Mutating a minibinder against ferrous iron transport protein A

A loop phenylalanine, next to a proline, marks one end of the binding site on ferrous iron transport protein A from a candidate division WOR-3 bacterium. The site continues along a beta strand to a leucine-rich patch between helices. All structures and outcomes here were computed, with effects on binding estimated from models of the complex rather than measured.

Target sequence: MSLDEARIDDVVVVKSINAGQRALRRLMSLGINIGDRVRVLHFGPFKGAILVEDLDSGVKVALGRGLARKIIVEHAKYN

Starting binder, 88 residues: SFEEEVEELERQWDKLMKEYEYILKNGKPKDRERKLRRIKRQMARLIRRYLKLAAKYYKEKEGKPQPIGFLDKDGKLLFEDEYEEEEQ

In the starting model, the binder's two helices lay against target H42, P45 and F46. A short binder strand, G69 to L71, paired with the target's backbone at A62 and G64. Each variant carried mutations made in the current lead, the best design so far, and was compared with it.

The first variant combined Q66L, P67R and K73R, and predicted binding was essentially unchanged. Binder Q66 had hydrogen-bonded to target K60, P67 had grazed that lysine, and K73 had rested on target G66. Leucine cannot form such a side-chain bond, but the variant's pose was too uncertain to show whether anything replaced it. The starting design remained the lead.

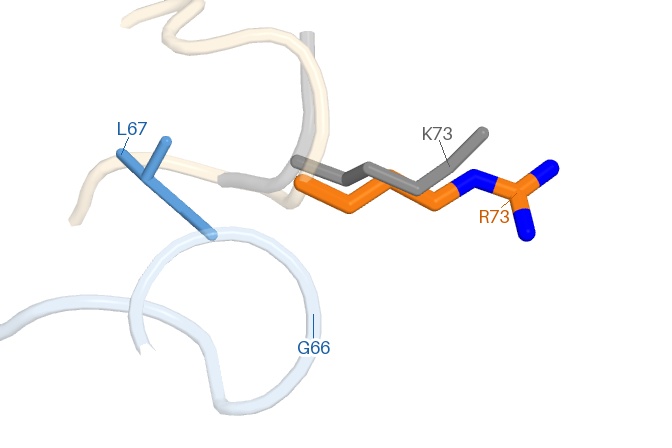
K73R near target G66 and L67, with the old side chain in gray, the new one in orange and target residues in blue. Throughout, dashed lines are the polar contacts of just the one model drawn; a bond that most other predictions lack is treated as absent in the text.

L46A, E62Y and L71F together reduced predicted binding and were dropped. Binder L46 had only brushed target F46, whereas E62 had formed a salt bridge with target K60 and L71 had nestled among target R26, L27, L63 and L67. Losing the charge or crowding that patch with a ring could have been costly, though no reliable pose emerged to tell.

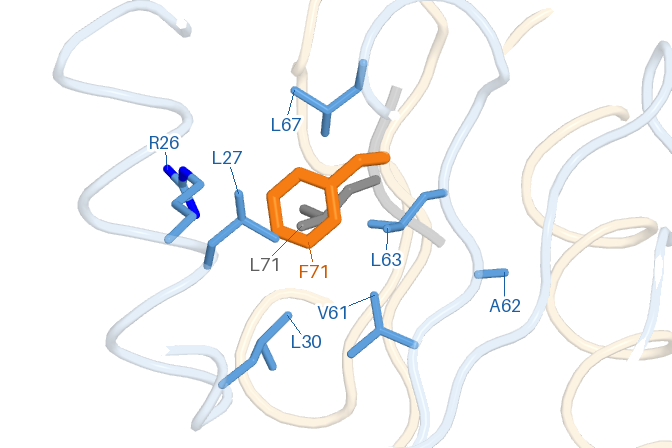
L71F among target R26, L27, L30, V61, A62, L63 and L67.

Pairing L71I with F79N was predicted to be harmless, without displacing the lead. Isoleucine kept the backbone bonds to target A62 and G64 and stayed in the hydrophobic patch, leaving target L27 but reaching L30 and V61. Binder N79 gave up the phenylalanine's contact with target L30, so the isoleucine may have compensated.

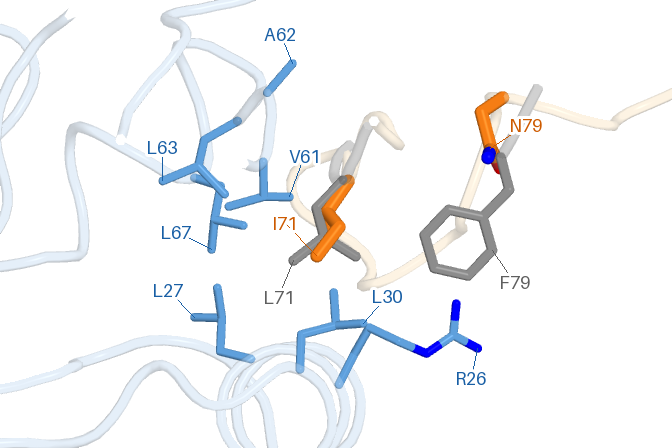
L71I and F79N with target R26, L27, L30, V61, A62, L63 and L67.

With Q66E and G69W, predicted binding stayed about level, and neither was kept. Glutamate could in principle pair with target K60 as the glutamine had. Binder G69 had bonded to target A62 through its backbone, which tryptophan also offers. The model was too uncertain to confirm either interaction.

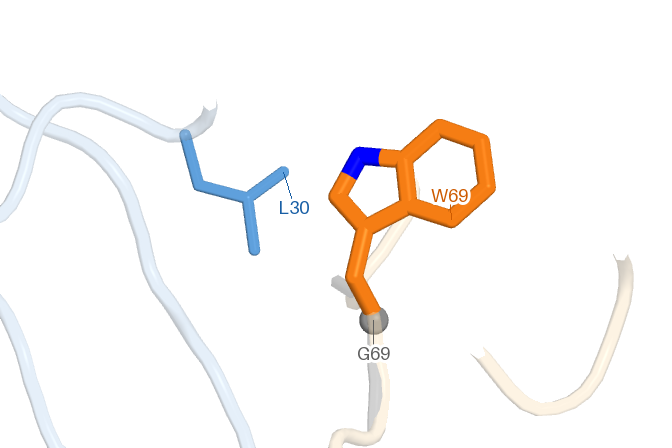
G69W beside target L30.

Y50T, D72W and K73L were predicted to be harmful as a set. Binder Y50 had hydrogen-bonded to target H42 and spread its ring over G44, P45 and F46, a surface threonine is probably too short to span. However, binder D72, near target L67, and K73, on target G66, changed too, and the variant had no dependable pose. The lead stood.

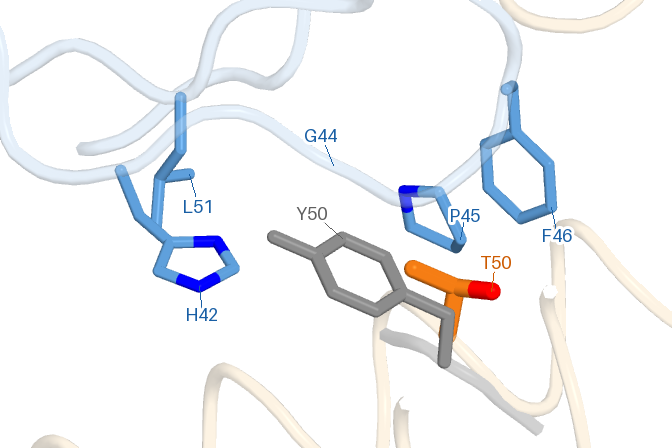
Y50T near target H42, G44, P45, F46 and L51, with the variant laid onto the earlier design's pose.

R48G alone made no appreciable difference to predicted binding and was not retained. Neither residue made steady contact with the target from this spot in the binder's second helix, which probably explains the indifference, even though glycine generally destabilizes helices.

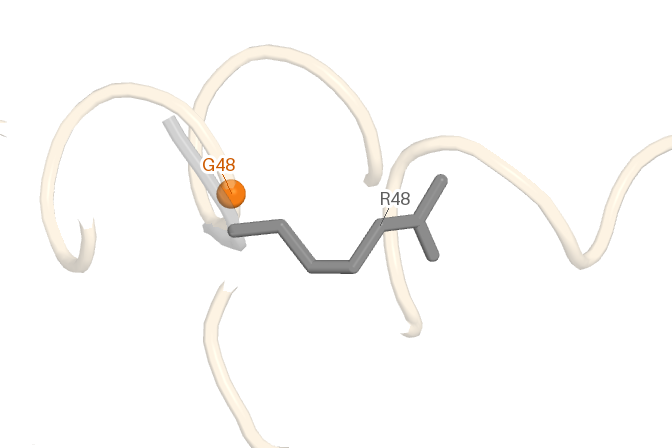
R48G, with no target residue close enough to be drawn.

Predicted binding fell with I68L and F70Q, so the lead was kept. Binder I68 had leaned on target K60, and F70 had covered target A62 and G64. Such small residues leave room for a ring to lie flat, and a flexible, polar glutamine may cover them poorly. Without a trustworthy pose, the loss could not be assigned to either mutation.

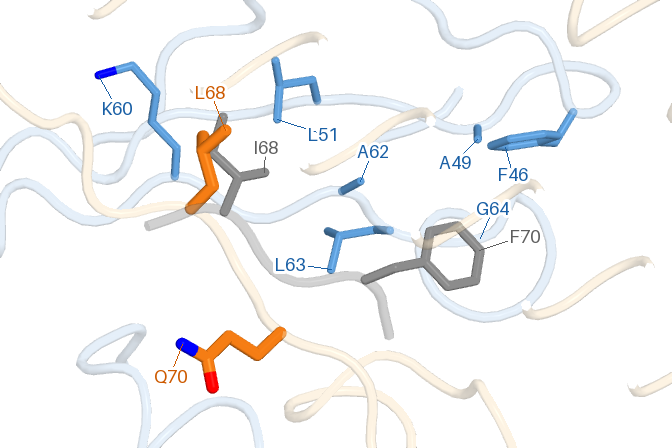
F70Q and I68L near target F46, A49, L51, K60, A62, L63 and G64, with the variant laid onto the earlier design's pose.

The combination of Y50R and L71D also reduced predicted binding and was discarded. It put charges in place of two well-packed binder residues, the tyrosine on target P45 and F46 and the leucine among target L27, L63 and L67. Burying a charge against nonpolar groups is usually expensive, a plausible reason here, although the new contacts could not be resolved.

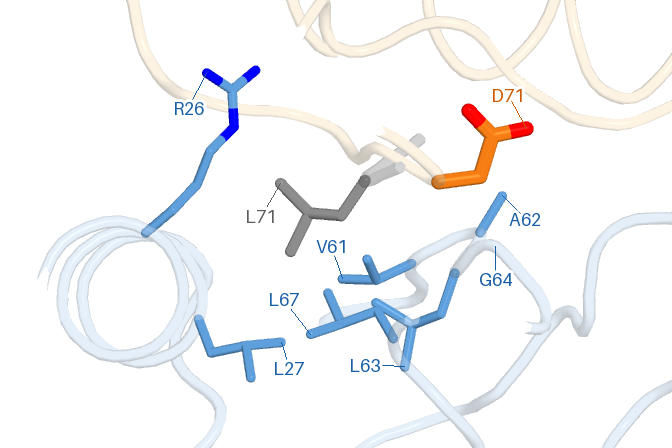
L71D among target R26, L27, V61, A62, L63, G64 and L67.

I47F was predicted to be harmless but was not adopted. The larger side chain kept the contact with target F46 and reached A49, while binder F70 picked up target A49 and L63. There was evidently room for a ring, yet added contacts did not amount to a better design.

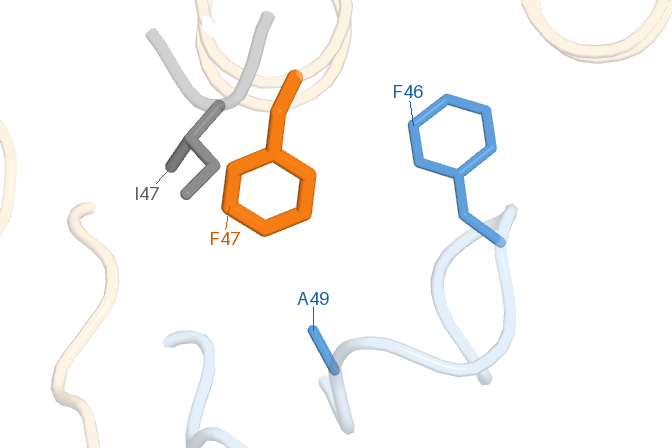
I47F against target F46 and A49.

G69S improved predicted binding, and this variant became the current lead. Serine made the same backbone hydrogen bond to target A62 as glycine, and binder L71 actually lost its contact with target L63. The contacts therefore did not explain the gain. Serine generally suits a strand better than the very flexible glycine, which may have contributed.

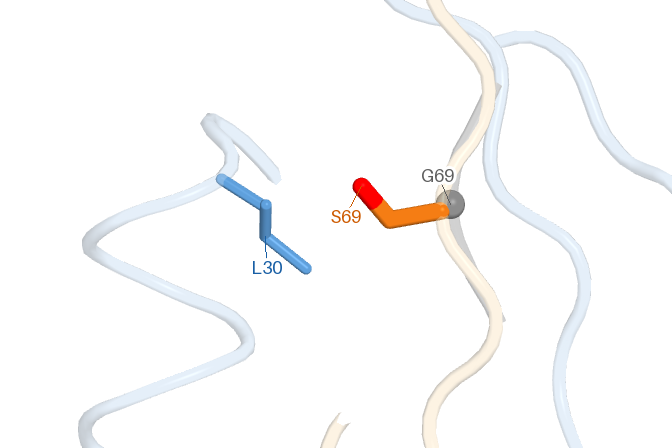
G69S beside target L30.

The mutation I68V, made in this lead, was predicted to be harmful and was rejected. The isoleucine had been sitting snugly against target L51, K60 and V61, whereas valine only skimmed L51, K60 and A62. Removing a single carbon apparently left the side chain too short to fill the space.

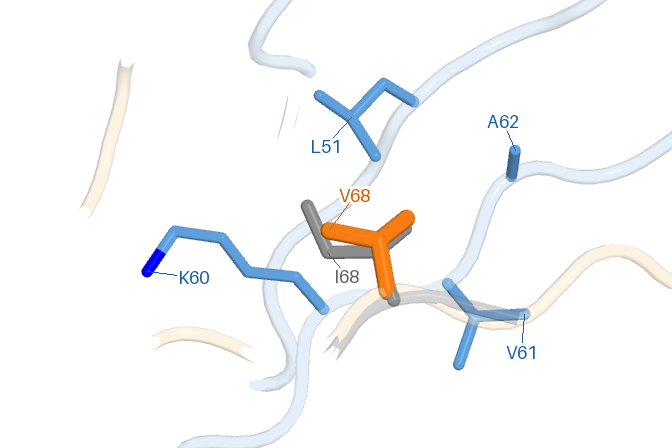
I68V facing target L51, K60, V61 and A62.

Q66R, D72P and E80Y together sharply reduced predicted binding, and none was carried on. Arginine replaced the binder's hydrogen-bond partner for target K60 with a like charge, and proline constrained the backbone just after the binder's strand. Binder E80 had made no steady contact. The variant could not be placed with confidence, leaving the cause open.

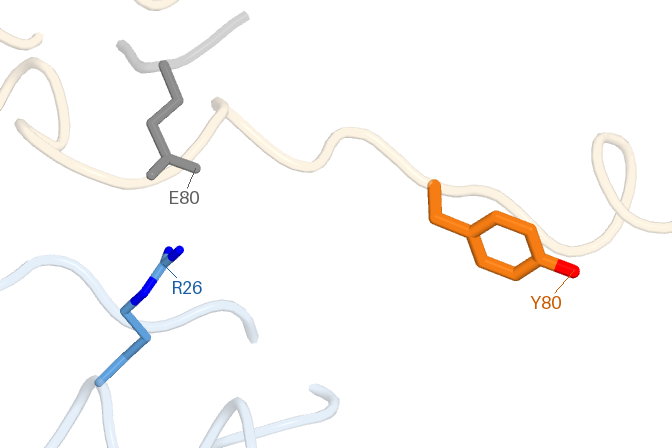
E80Y near target R26, with the variant laid onto the earlier design's pose.

Q66M by itself was predicted to be very harmful and was also set aside. Methionine cannot reproduce the glutamine's hydrogen bond to target K60, and no clear pose emerged. Yet leucine, equally nonpolar, had been tolerated here alongside other mutations in the starting design. The lost bond is thus at best a partial explanation, and the position's sensitivity may depend on its surroundings.

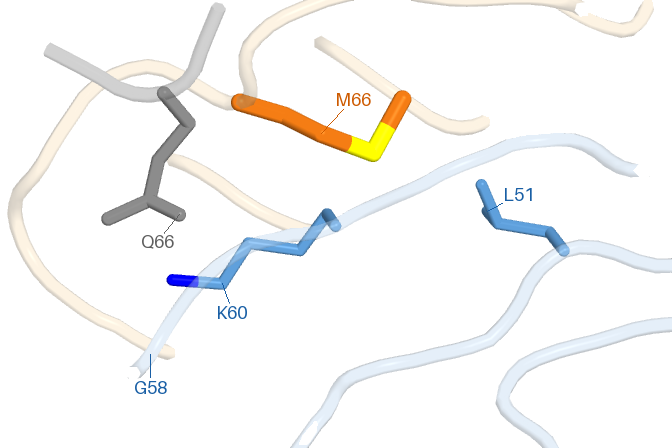
Q66M near target L51, G58 and K60.

Predicted binding dropped with L51F in the binder's second helix, leaving the lead in place. The leucine had made only glancing contact with target A62. A rigid ring might have crowded this spot or disturbed the binder's own packing, but the model was not firm enough to say.

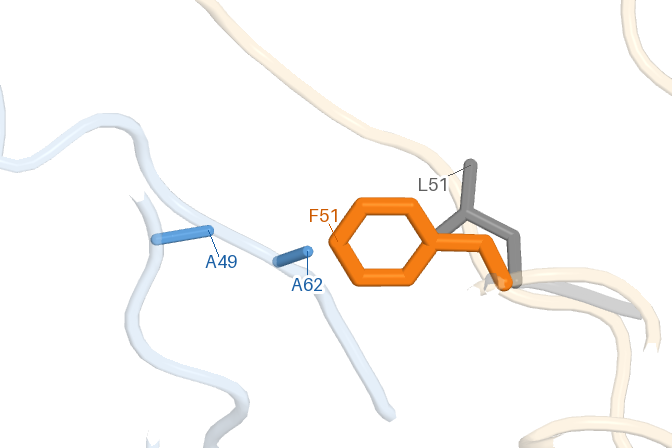
L51F near target A49 and A62.

V6A, L53A and K73D were together predicted to be helpful, and all three entered the current lead. Binder K73 had lain against target G66 and L67, while D73 stayed on G66 and hydrogen-bonded to its backbone. Aspartate suits the exposed backbone NH groups near the start of a helix, where G66 sits. Binder S69 also gained target L30, and L71 gained L30 and L63. Meanwhile, binder A6 largely withdrew from target H42 and P45, and position 53 stayed out of contact. The aspartate offered an appealing explanation, but it was never tested alone.

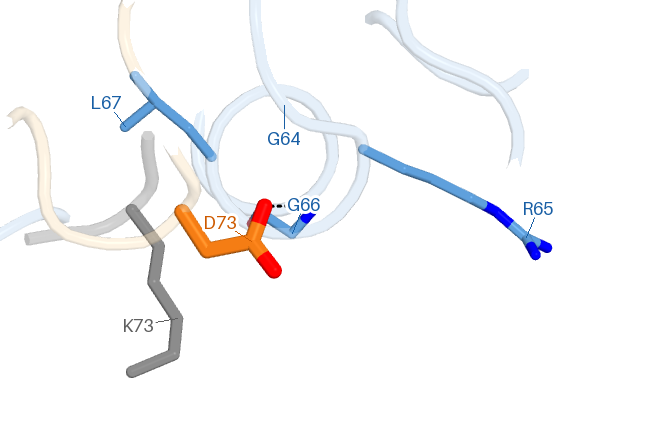
K73D beside target G64, R65, G66 and L67.

E10D left predicted binding about the same, so the lead did not change. The shorter acid in the binder's first helix still rested on target P45, and neighboring binder L9 came into contact with target F46, to no clear benefit.

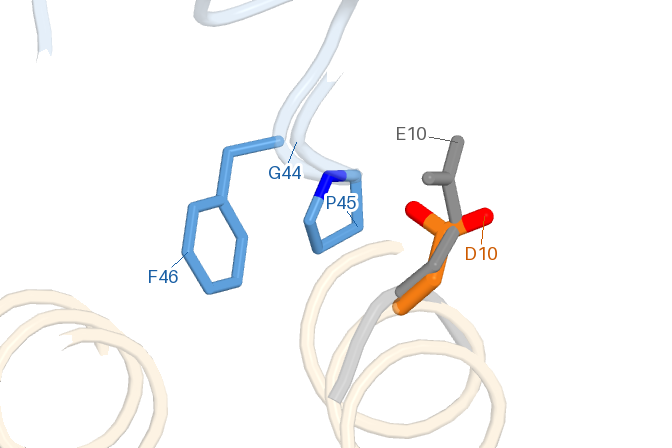
E10D next to target G44, P45 and F46.

F2Y with W13Y reduced predicted binding and was not kept. Binder F2 had pressed against target H42, but Y2 only brushed H42 and L51. Y13 still met target F46, as the tryptophan had. Elsewhere, binder Y50 lost both its hydrogen bond and its packing with target H42, and binder L46 lost target F46. The aromatic cluster seemed to work as a unit, in which even conservative mutations could unsettle neighbors.

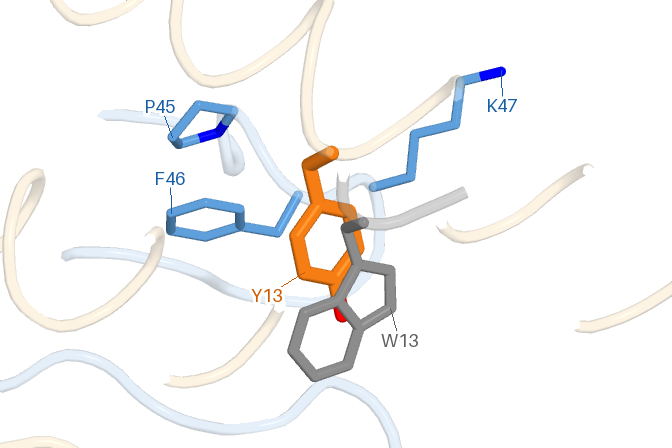
W13Y beside target P45, F46 and K47.

I68A and D74E were predicted to be harmful in combination and were dropped. Alanine gave up the isoleucine's packing on target L51, K60 and V61, making a backbone hydrogen bond to K60 instead. Binder Q66 lost its bond to K60, while Y58 gained one to the backbone of target L41. Binder position 74 stayed barely within reach of target R22 and A23. Given the valine result, shortening I68 was the likelier cause.

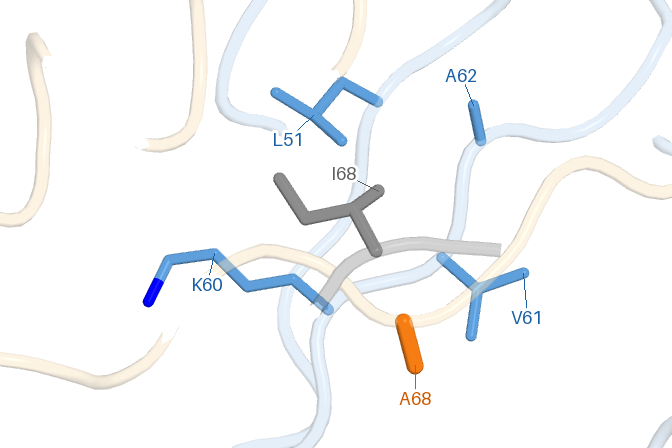
I68A facing target L51, K60, V61 and A62.

E10D returned with D14N, and predicted binding improved greatly, making this variant the current lead. Binder D10 kept its contact with target P45 and added a hydrogen bond to the backbone of F46. N14 lightly touched target K47, where D14 had made no steady contact, and binder W13 now reached K47 too. Binder L46 lost target F46, and Y50 lost G44. Because E10D alone had been neutral in the same lead, the gain appeared to need D14N, by itself or in partnership. Removing a negative charge one helical turn from D10 may have let that aspartate settle against the target's loop.

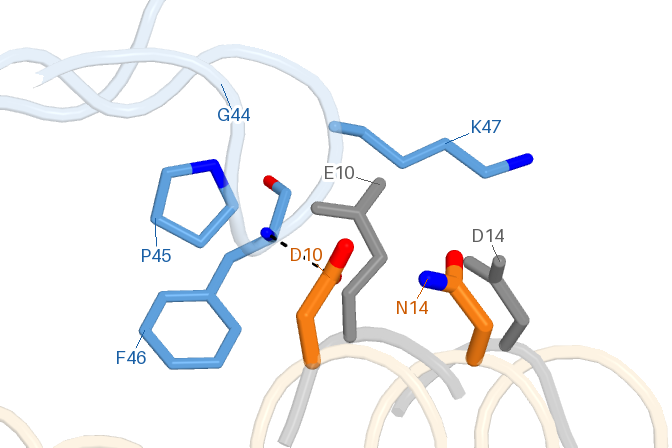
E10D and D14N beside target G44, P45, F46 and K47.

That variant was the best overall. It carried V6A, E10D, D14N, L53A, G69S and K73D, had a confidently modelled interface, and was predicted to bind far better than the starting design.

Final binder: SFEEEAEELDRQWNKLMKEYEYILKNGKPKDRERKLRRIKRQMARLIRRYLKAAAKYYKEKEGKPQPISFLDDDGKLLFEDEYEEEEQ

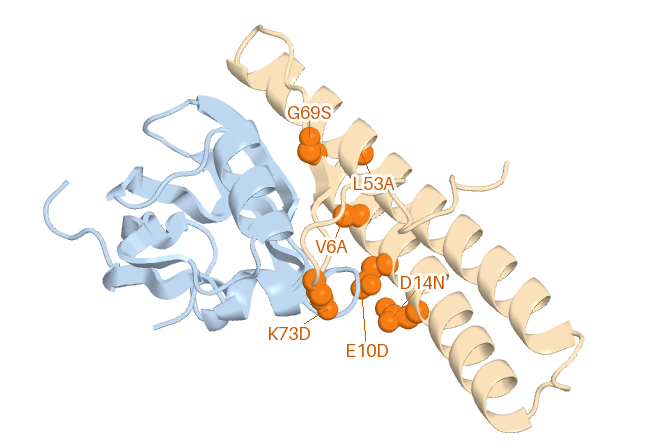
The whole final complex, with the target in pale blue, the binder in pale orange and side chains that differ from the start as orange spheres.

Around target H42, P45, F46 and K47, the predictions favored a cluster of binder aromatics, F2, W13 and Y50, with a hydrophobic residue at 47, where isoleucine and phenylalanine both served. They also favored aspartate at binder position 10, reaching the backbone of target F46, when paired with a neutral asparagine at 14.

Along the target's strand, they favored backbone pairing with A62 and G64, serine over glycine at binder position 69, and a full-length isoleucine at 68. The best design kept binder F70 over that strand and E62 and Q66 as polar partners for target K60. The target's patch of L27, L30, L63 and L67 suited leucine or isoleucine at binder position 71, and aspartate at 73, bonded to the backbone of target G66, belonged to a favored combination.

The clearest things to avoid, according to the predictions, were shortening binder I68, methionine at 66 and phenylalanine at 51. Replacing binder Y50 or F70, exchanging F2 and W13 for tyrosines, or putting a ring or a charge at 71 also looked unfavorable, although those mutations were only tried in groups.